# Side chains at a minibinder interface with a family 57 glycoside hydrolase protein

The target is a bacterial glycoside hydrolase family 57 N-terminal domain-containing protein.

Target sequence: MGFIKIKLKKRKDIVKFNFLYSLHQHLGWPRSDKYNPEQIYIYTTDDLFDINKKVLFRIKNWVSFDII

Starting minibinder sequence: SLERAKRILIRAARTFVRDMRRYYSPESAEHVARAYERFQRSIRRASRSELRRVFARFAREAGRFIEDASDDILDAMLDALQ

Predicted starting complex, target first:
């Protein structure tokens, strides 16, 4: 169990990111920070990290964010 | 399976409505909620071949800024469920 942390370039993209990631809802749990909601922690299991990275790189075509 | 894909799409659409209420305005959320109701009726009786069209209509009606992205990410999701 671990997490992938991302930081959205635009706070407005929270809705768009959550929607697009939810199409792969079996891969993890995205949780926004309460005070900095553009910072999202995606909690997942170790065996799903590579799949999550692939999904995130596909979403990067539509939403600007950094993987930290 | 077809029913699992439908549940995923319904949950994603419902999450979008909820987030629109949280992060945008009640007016925007109301508009999206109406699109969601139409989508929910259509998706329940949709065949696998109709899923893309039904979901794309929701994405277009709900918020055009997600339309192209939804199509791309939907394809990836459907491929993964095979």
């Amino acid at each position: 169990m671990g997490f992938i942390k991302i930081k959205l370039k635009k706070r407005k993209d929270i809705v768009k990111f959550n929607f697009l990631y939810s199409l792969h809802q079996h891969l993890g749990w995205p949780r926004s920070d309460k005070y900095n909601p553009e910072q999202i922690y995606i909690y997942t299991t170790d065996d799903l990290f590579d799949i999550n990275k692939k999904v995130l790189f596909r979403i990067k075509n539509w939403v600007s964010f950094d993987i930290i | 399976s077809l029913e699992r894909a439908k549940r995923i799409l319904i949950r994603a659409a419902r999450t979008f409505v909820r987030d629109m209420r949280r992060y945008y305005s009640p007016e925007s959320a109301e508009h999206v909620a109406r699109a969601y109701e139409r989508f929910q009726r259509s998706i329940r009786r949709a065949s696998r071949s109709e899923l893309r069209r039904v979901f794309a209509r929701f994405a277009r009606e709900a918020g055009r800024f997600i339309e192209d992205a939804s199509d791309d990410i939907l394809d990836a999701m459907l491929d993964a469920l095979q």

All structures and binding effects here are computed by a model, not measured.

## Helix 4 and its neighbors on helix 1

The first mutant has leucine in place of Ala69, threonine in place of Asp72 and tryptophan in place of Ile73, all on binder helix 4. The predicted verdict is an impaired binder. In the parent sequence, Asp72 forms a salt bridge with target Arg58 and a hydrogen bond to target Trp62, while Ala69 and Ile73 rest against target Leu20. The mutant cannot be placed reliably, so crowding by the larger side chains is only a guess.

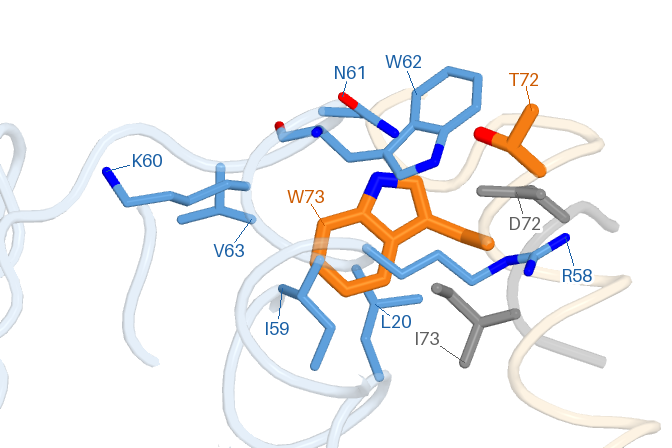
Tryptophan in place of Ile73 and threonine in place of Asp72, overlaid on the parent pose near target Leu20, Arg58 and Trp62, with old side chains gray, new ones orange and target residues blue. Here and below, any dashes link polar atoms that lie close in one sampled model; only those that persist from model to model count as bonds in the text.

Introducing isoleucine in place of Ala13, methionine in place of Phe16 and valine in place of Ala80 is predicted to raise binding. On helix 1, Met16 keeps the old ring's contact with target Phe19, which Ile13 only grazes. On helix 4, Val80 reaches target Leu23, where alanine had no stable partner. The binder also shifts: its Arg4 replaces Arg11 in bonding to target Gln25, and its Asp79 pairs with target Arg58. Flexible methionine and larger valine may fit this hydrophobic surface better, though neither is tested alone. All three mutations enter the parent sequence.

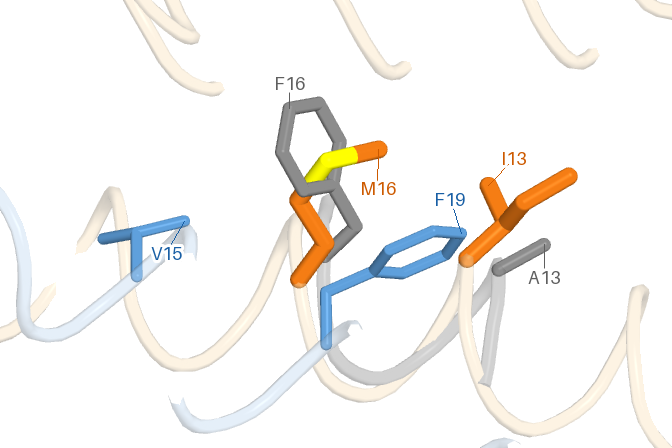
Methionine in place of Phe16 and isoleucine in place of Ala13, beside target Val15 and Phe19.

With valine in place of Asp72 and glutamate in place of Asp75, a great deal of predicted affinity is gained. In the shifted pose, Asp72 bonds to target Lys16 and Trp62. Valine trades those polar links for packing against target Leu20 and Trp62, while Glu75 keeps aspartate's contact with that tryptophan. A compact nonpolar side chain plausibly suits this patch better than a carboxylate, which is costly to strip of water. Both mutations are carried forward.

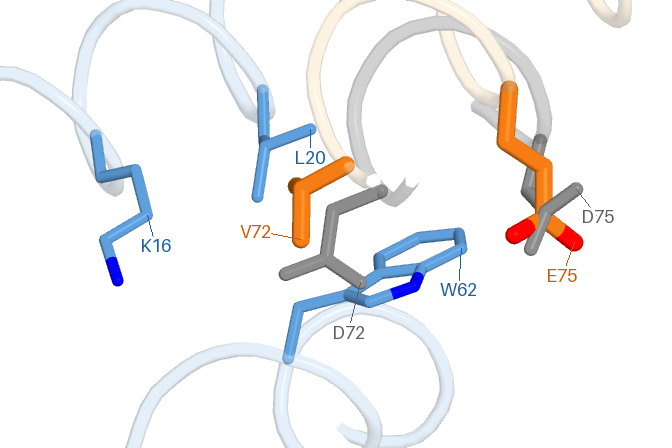
Valine in place of Asp72 and glutamate in place of Asp75, near target Lys16, Leu20 and Trp62.

## Along the target helix from Lys12 to Leu23

For phenylalanine in place of both Asp19 and Tyr23 on binder helix 1, the model expects binding to fall sharply. The ring at position 23 still meets target Ile14 and Pro37. The new ring at 19 lies against target Ile14, Val15 and Asn18, but cannot reproduce aspartate's hydrogen bond to that asparagine, which may be the costlier change. The parent sequence stands.

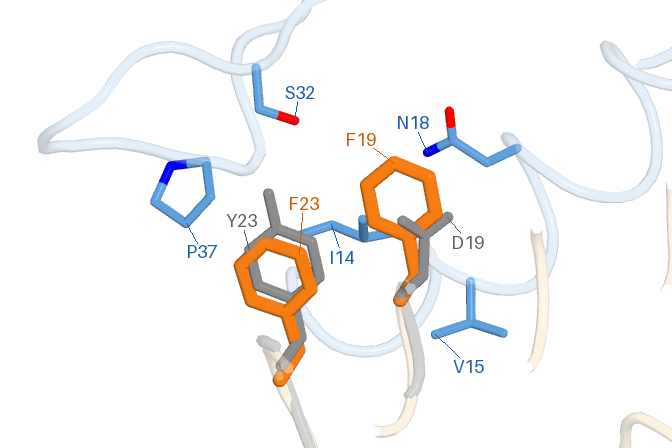
Phenylalanine in place of Asp19 and Tyr23, near target Ile14, Val15, Asn18 and Pro37.

The next mutant carries serine in place of Arg11 and isoleucine in place of Ala76. The computed verdict is a much impaired binder. Serine loses arginine's hydrogen bond to the backbone of target Ser22, while isoleucine presses on target Leu20 and Leu23, which alanine only brushed. The contacts do not reveal which mutation is responsible, and neither is kept.

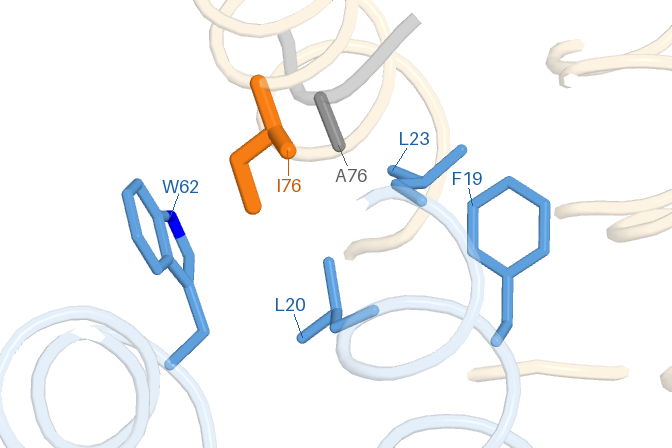
Isoleucine in place of Ala76, among target Phe19, Leu20, Leu23 and Trp62.

Introducing tryptophan in place of Met16 and arginine in place of Val80 is expected to lower binding greatly. In the parent sequence, Met16 sits against target Val15 and Phe19, and Val80 against target Leu23. No dependable pose emerges for the mutant. A bulky indole and a charged side chain could each disturb these nonpolar contacts.

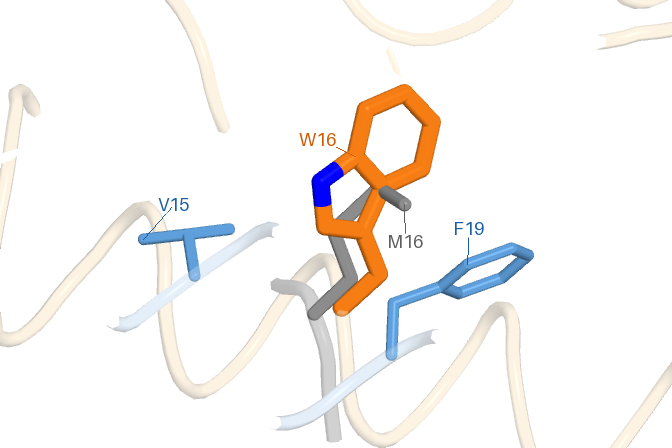
Tryptophan in place of Met16, beside target Val15 and Phe19.

As a result of threonine in place of Ile8 and glutamate in place of Ala12, much of the modelled affinity is lost. The original helix 1 residues both touch target Leu23, with Ile8 also reaching target Gln25 and Ala12 target Phe19. The mutant's placement is uncertain, but both mutations add polarity to a largely hydrophobic contact, a likely source of trouble.

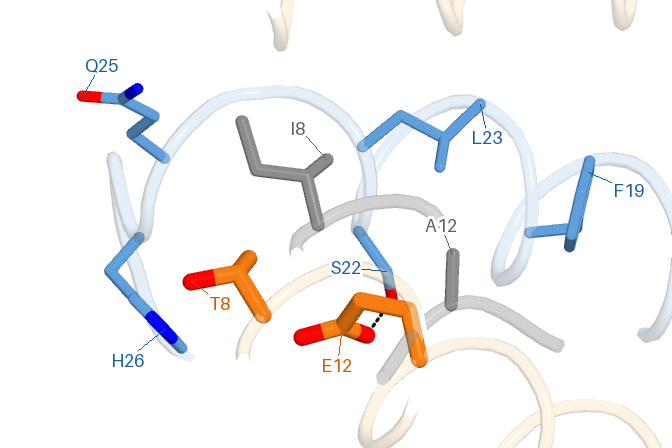
Glutamate in place of Ala12 and threonine in place of Ile8, near target Phe19, Ser22, Leu23 and Gln25.

## The edges of the interface

For isoleucine in place of both Glu67 and Val80, the model expects a steep fall in binding. Glu67, in the loop before helix 4, makes a salt bridge with target Lys12 and a backbone hydrogen bond to target Lys16. Ile67 has neither and merely leans on target Lys12. Since Ile80 still meets target Leu23, the lost polar links are the more apparent explanation.

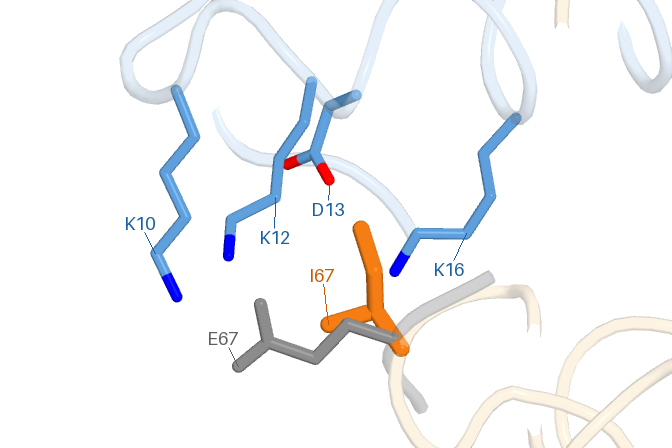
Isoleucine in place of Glu67, near target Lys10, Lys12, Asp13 and Lys16.

Another mutant puts proline in place of Ile8 and leucine in place of Arg11. The predicted verdict is a roughly equivalent binder. Pro8 retains contact with target Leu23, and Leu11 finds target His26. Hydrogen bonds from binder Arg11 to target Ser22 and from binder Arg4 to target Gln25 disappear, suggesting that they are dispensable or offset by the new packing. The parent sequence is unchanged.

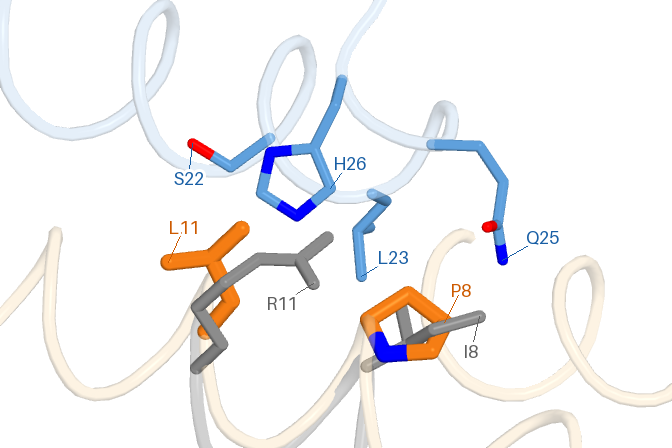
Proline in place of Ile8 and leucine in place of Arg11, near target Ser22, Leu23, Gln25 and His26.

## Around target Leu20 and Trp62

Introducing alanine in place of Ser42, leucine in place of Ile73 and proline in place of Ala76 is predicted to lower binding. Position 42, on helix 2, has no lasting target contact, and Leu73 meets target Phe19 as isoleucine did. Pro76 gains packing against target Leu20 and Trp62, but proline lacks the amide hydrogen used in helical bonding and may distort helix 4.

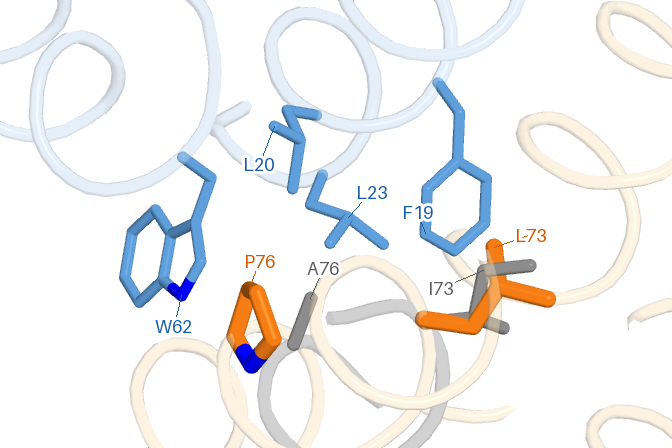
Proline in place of Ala76 and leucine in place of Ile73, near target Phe19, Leu20, Leu23 and Trp62.

With aspartate in place of Ala12 and phenylalanine in place of Val72, a large share of computed affinity is lost. Phe72 keeps valine's partners and adds target Arg58 and Ile59. However, binder positions 8 and 12 let go of target Leu23, and binder Tyr24 loses target Lys12 and Val15. The new charge or the large ring may push the binder out of register, so local gains need weighing against distant losses.

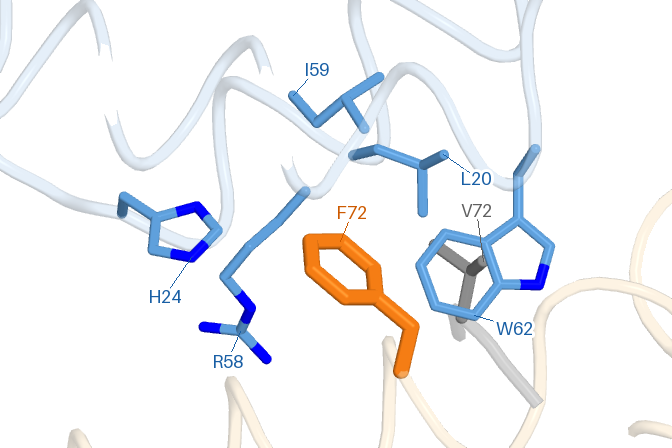
Phenylalanine in place of Val72, near target Leu20, Arg58, Ile59 and Trp62, with the parent binder overlaid on the new pose.

For histidine in place of Asp68 and tyrosine in place of Ile73, the model expects binding to fall a long way. Either loop residue at 68 only skims target Lys16. Tyr73 spreads beyond target Phe19 onto target Lys16 and Leu20, while binder Ile66 and Val72 lose those respective partners. The ring seems to displace its neighbors.

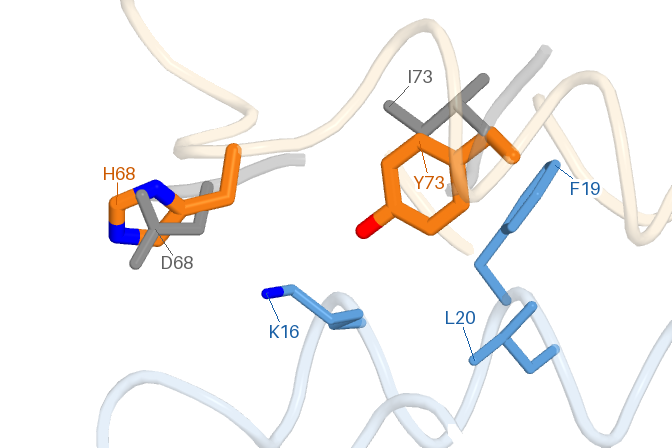
Tyrosine in place of Ile73 and histidine in place of Asp68, near target Lys16, Phe19 and Leu20.

## On either side of target Phe19

This mutant has isoleucine in place of both Met16 and Tyr24. The modelled verdict is a severely impaired binder. In the parent sequence, Met16 covers target Val15 and Phe19, while Tyr24, in the loop after helix 1, touches target Val15 and hydrogen-bonds to the backbone of target Lys12. The mutant yields no trustworthy pose, but isoleucine offers neither methionine's flexibility nor tyrosine's reach and hydroxyl, and either lack could matter.

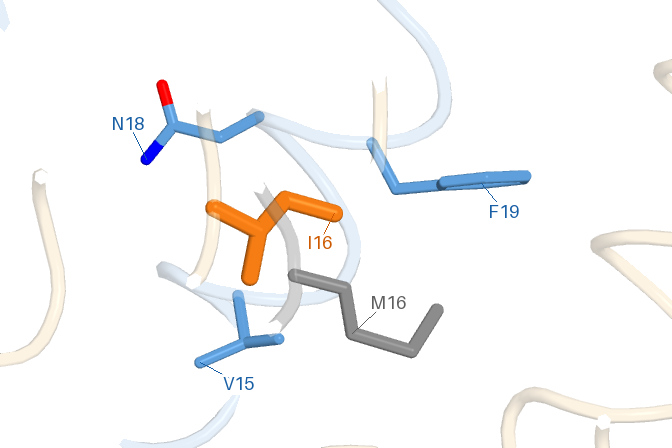
Isoleucine in place of Met16, beside target Val15, Asn18 and Phe19.

Introducing isoleucine in place of Thr15 and asparagine in place of Ala76 is expected to raise binding. Ile15 stays peripheral, near target Asn18 and Ser22. Asn76 settles against target Leu20, which alanine hardly reached, and binder Met16 loses target Val15. Isoleucine and proline at 76 also reached that leucine, so this contact alone does not explain the gain. Asparagine's shape may fit better, or Ile15 may stabilize helix 1. Both mutations join the parent sequence.

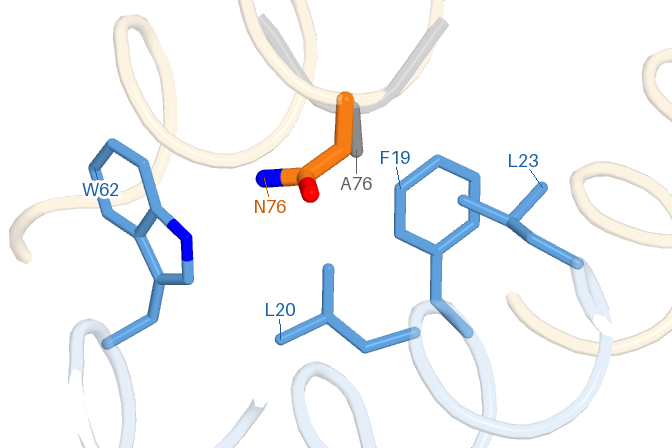
Asparagine in place of Ala76, among target Phe19, Leu20, Leu23 and Trp62.

As a result of serine in place of Ala12, tryptophan in place of Ala69 and glutamate in place of Val80, predicted affinity is lost. Ser12 adds a hydrogen bond to target Ser22, and Trp69 extends from target Lys16 to Phe19. Glu80 exchanges packing against target Leu23 for polar links to target His24 and Arg58. Meanwhile binder Tyr24 loses its hydrogen bond and Val72 loses target Leu20. The new interactions apparently fail to repay those given up.

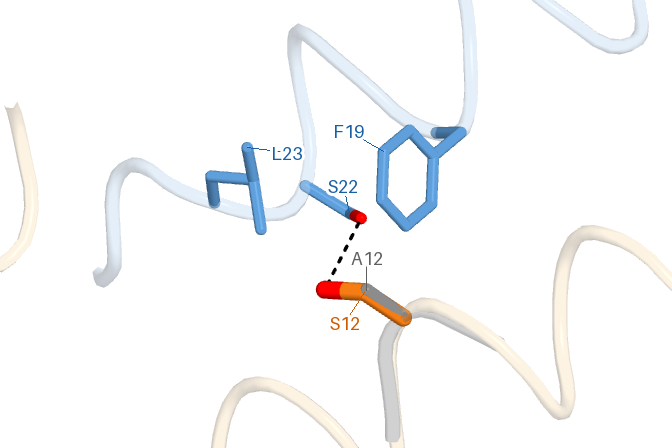
Serine in place of Ala12, near target Phe19, Ser22 and Leu23.

For lysine in place of Arg11, tyrosine in place of Ala12 and phenylalanine in place of Met16, the model expects binding to fall heavily. Arg11 scarcely reaches target Ser22 in the parent sequence, whereas Ala12 and Met16 both lie against target Phe19. Two aromatic rings may overfill that space, although the mutant's pose is too uncertain to confirm it.

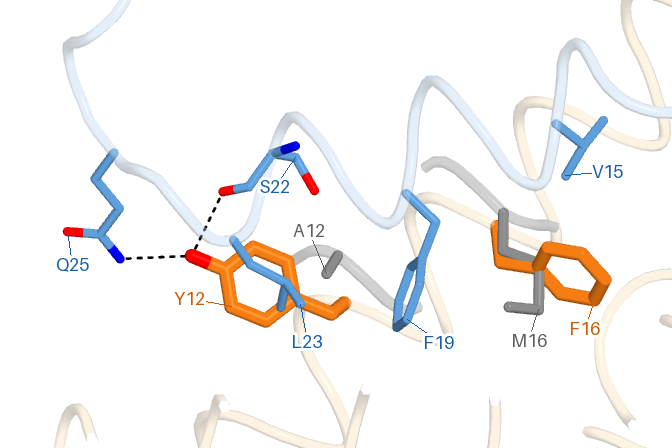
Tyrosine in place of Ala12 and phenylalanine in place of Met16, near target Val15, Phe19, Ser22 and Leu23.

## The whole interface

The best design has isoleucine in place of Ala13 and Thr15, methionine in place of Phe16, valine in place of Asp72 and Ala80, glutamate in place of Asp75 and asparagine in place of Ala76. It is predicted to bind far better than the starting design, with a confidently modelled interface.

Its sequence is: SLERAKRILIRAIRIMVRDMRRYYSPESAEHVARAYERFQRSIRRASRSELRRVFARFAREAGRFIEDASDVILENMLDVLQ

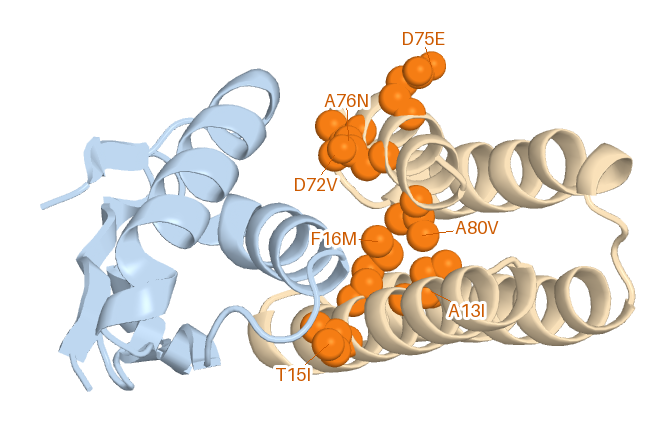
The final complex, with the target pale blue, the binder pale orange and side chains that differ from the start as orange spheres.

The predictions favor a binder that covers target Phe19, Leu20, Leu23 and Trp62 with modestly sized nonpolar side chains: Ile8, small Ala12 and flexible Met16 on helix 1, and Val72, Ile73 and Val80 on helix 4, flanked by Glu75 and Asn76. Near target Ile14 and Val15, they favor keeping the binder's Met20, Tyr23 and Tyr24. They also favor three polar anchors: binder Asp19 to target Asn18, binder Tyr24 to the backbone of target Lys12, and binder Glu67 to target Lys12 and Lys16.

The predictions disfavor aromatic bulk at binder positions 12, 16, 19, 69, 72 and 73, charge at 12 or 80, and isoleucine or proline at 76. Because every mutation comes in combination, these preferences are inferences. Together they favor additions that leave the existing packing and anchors largely in place.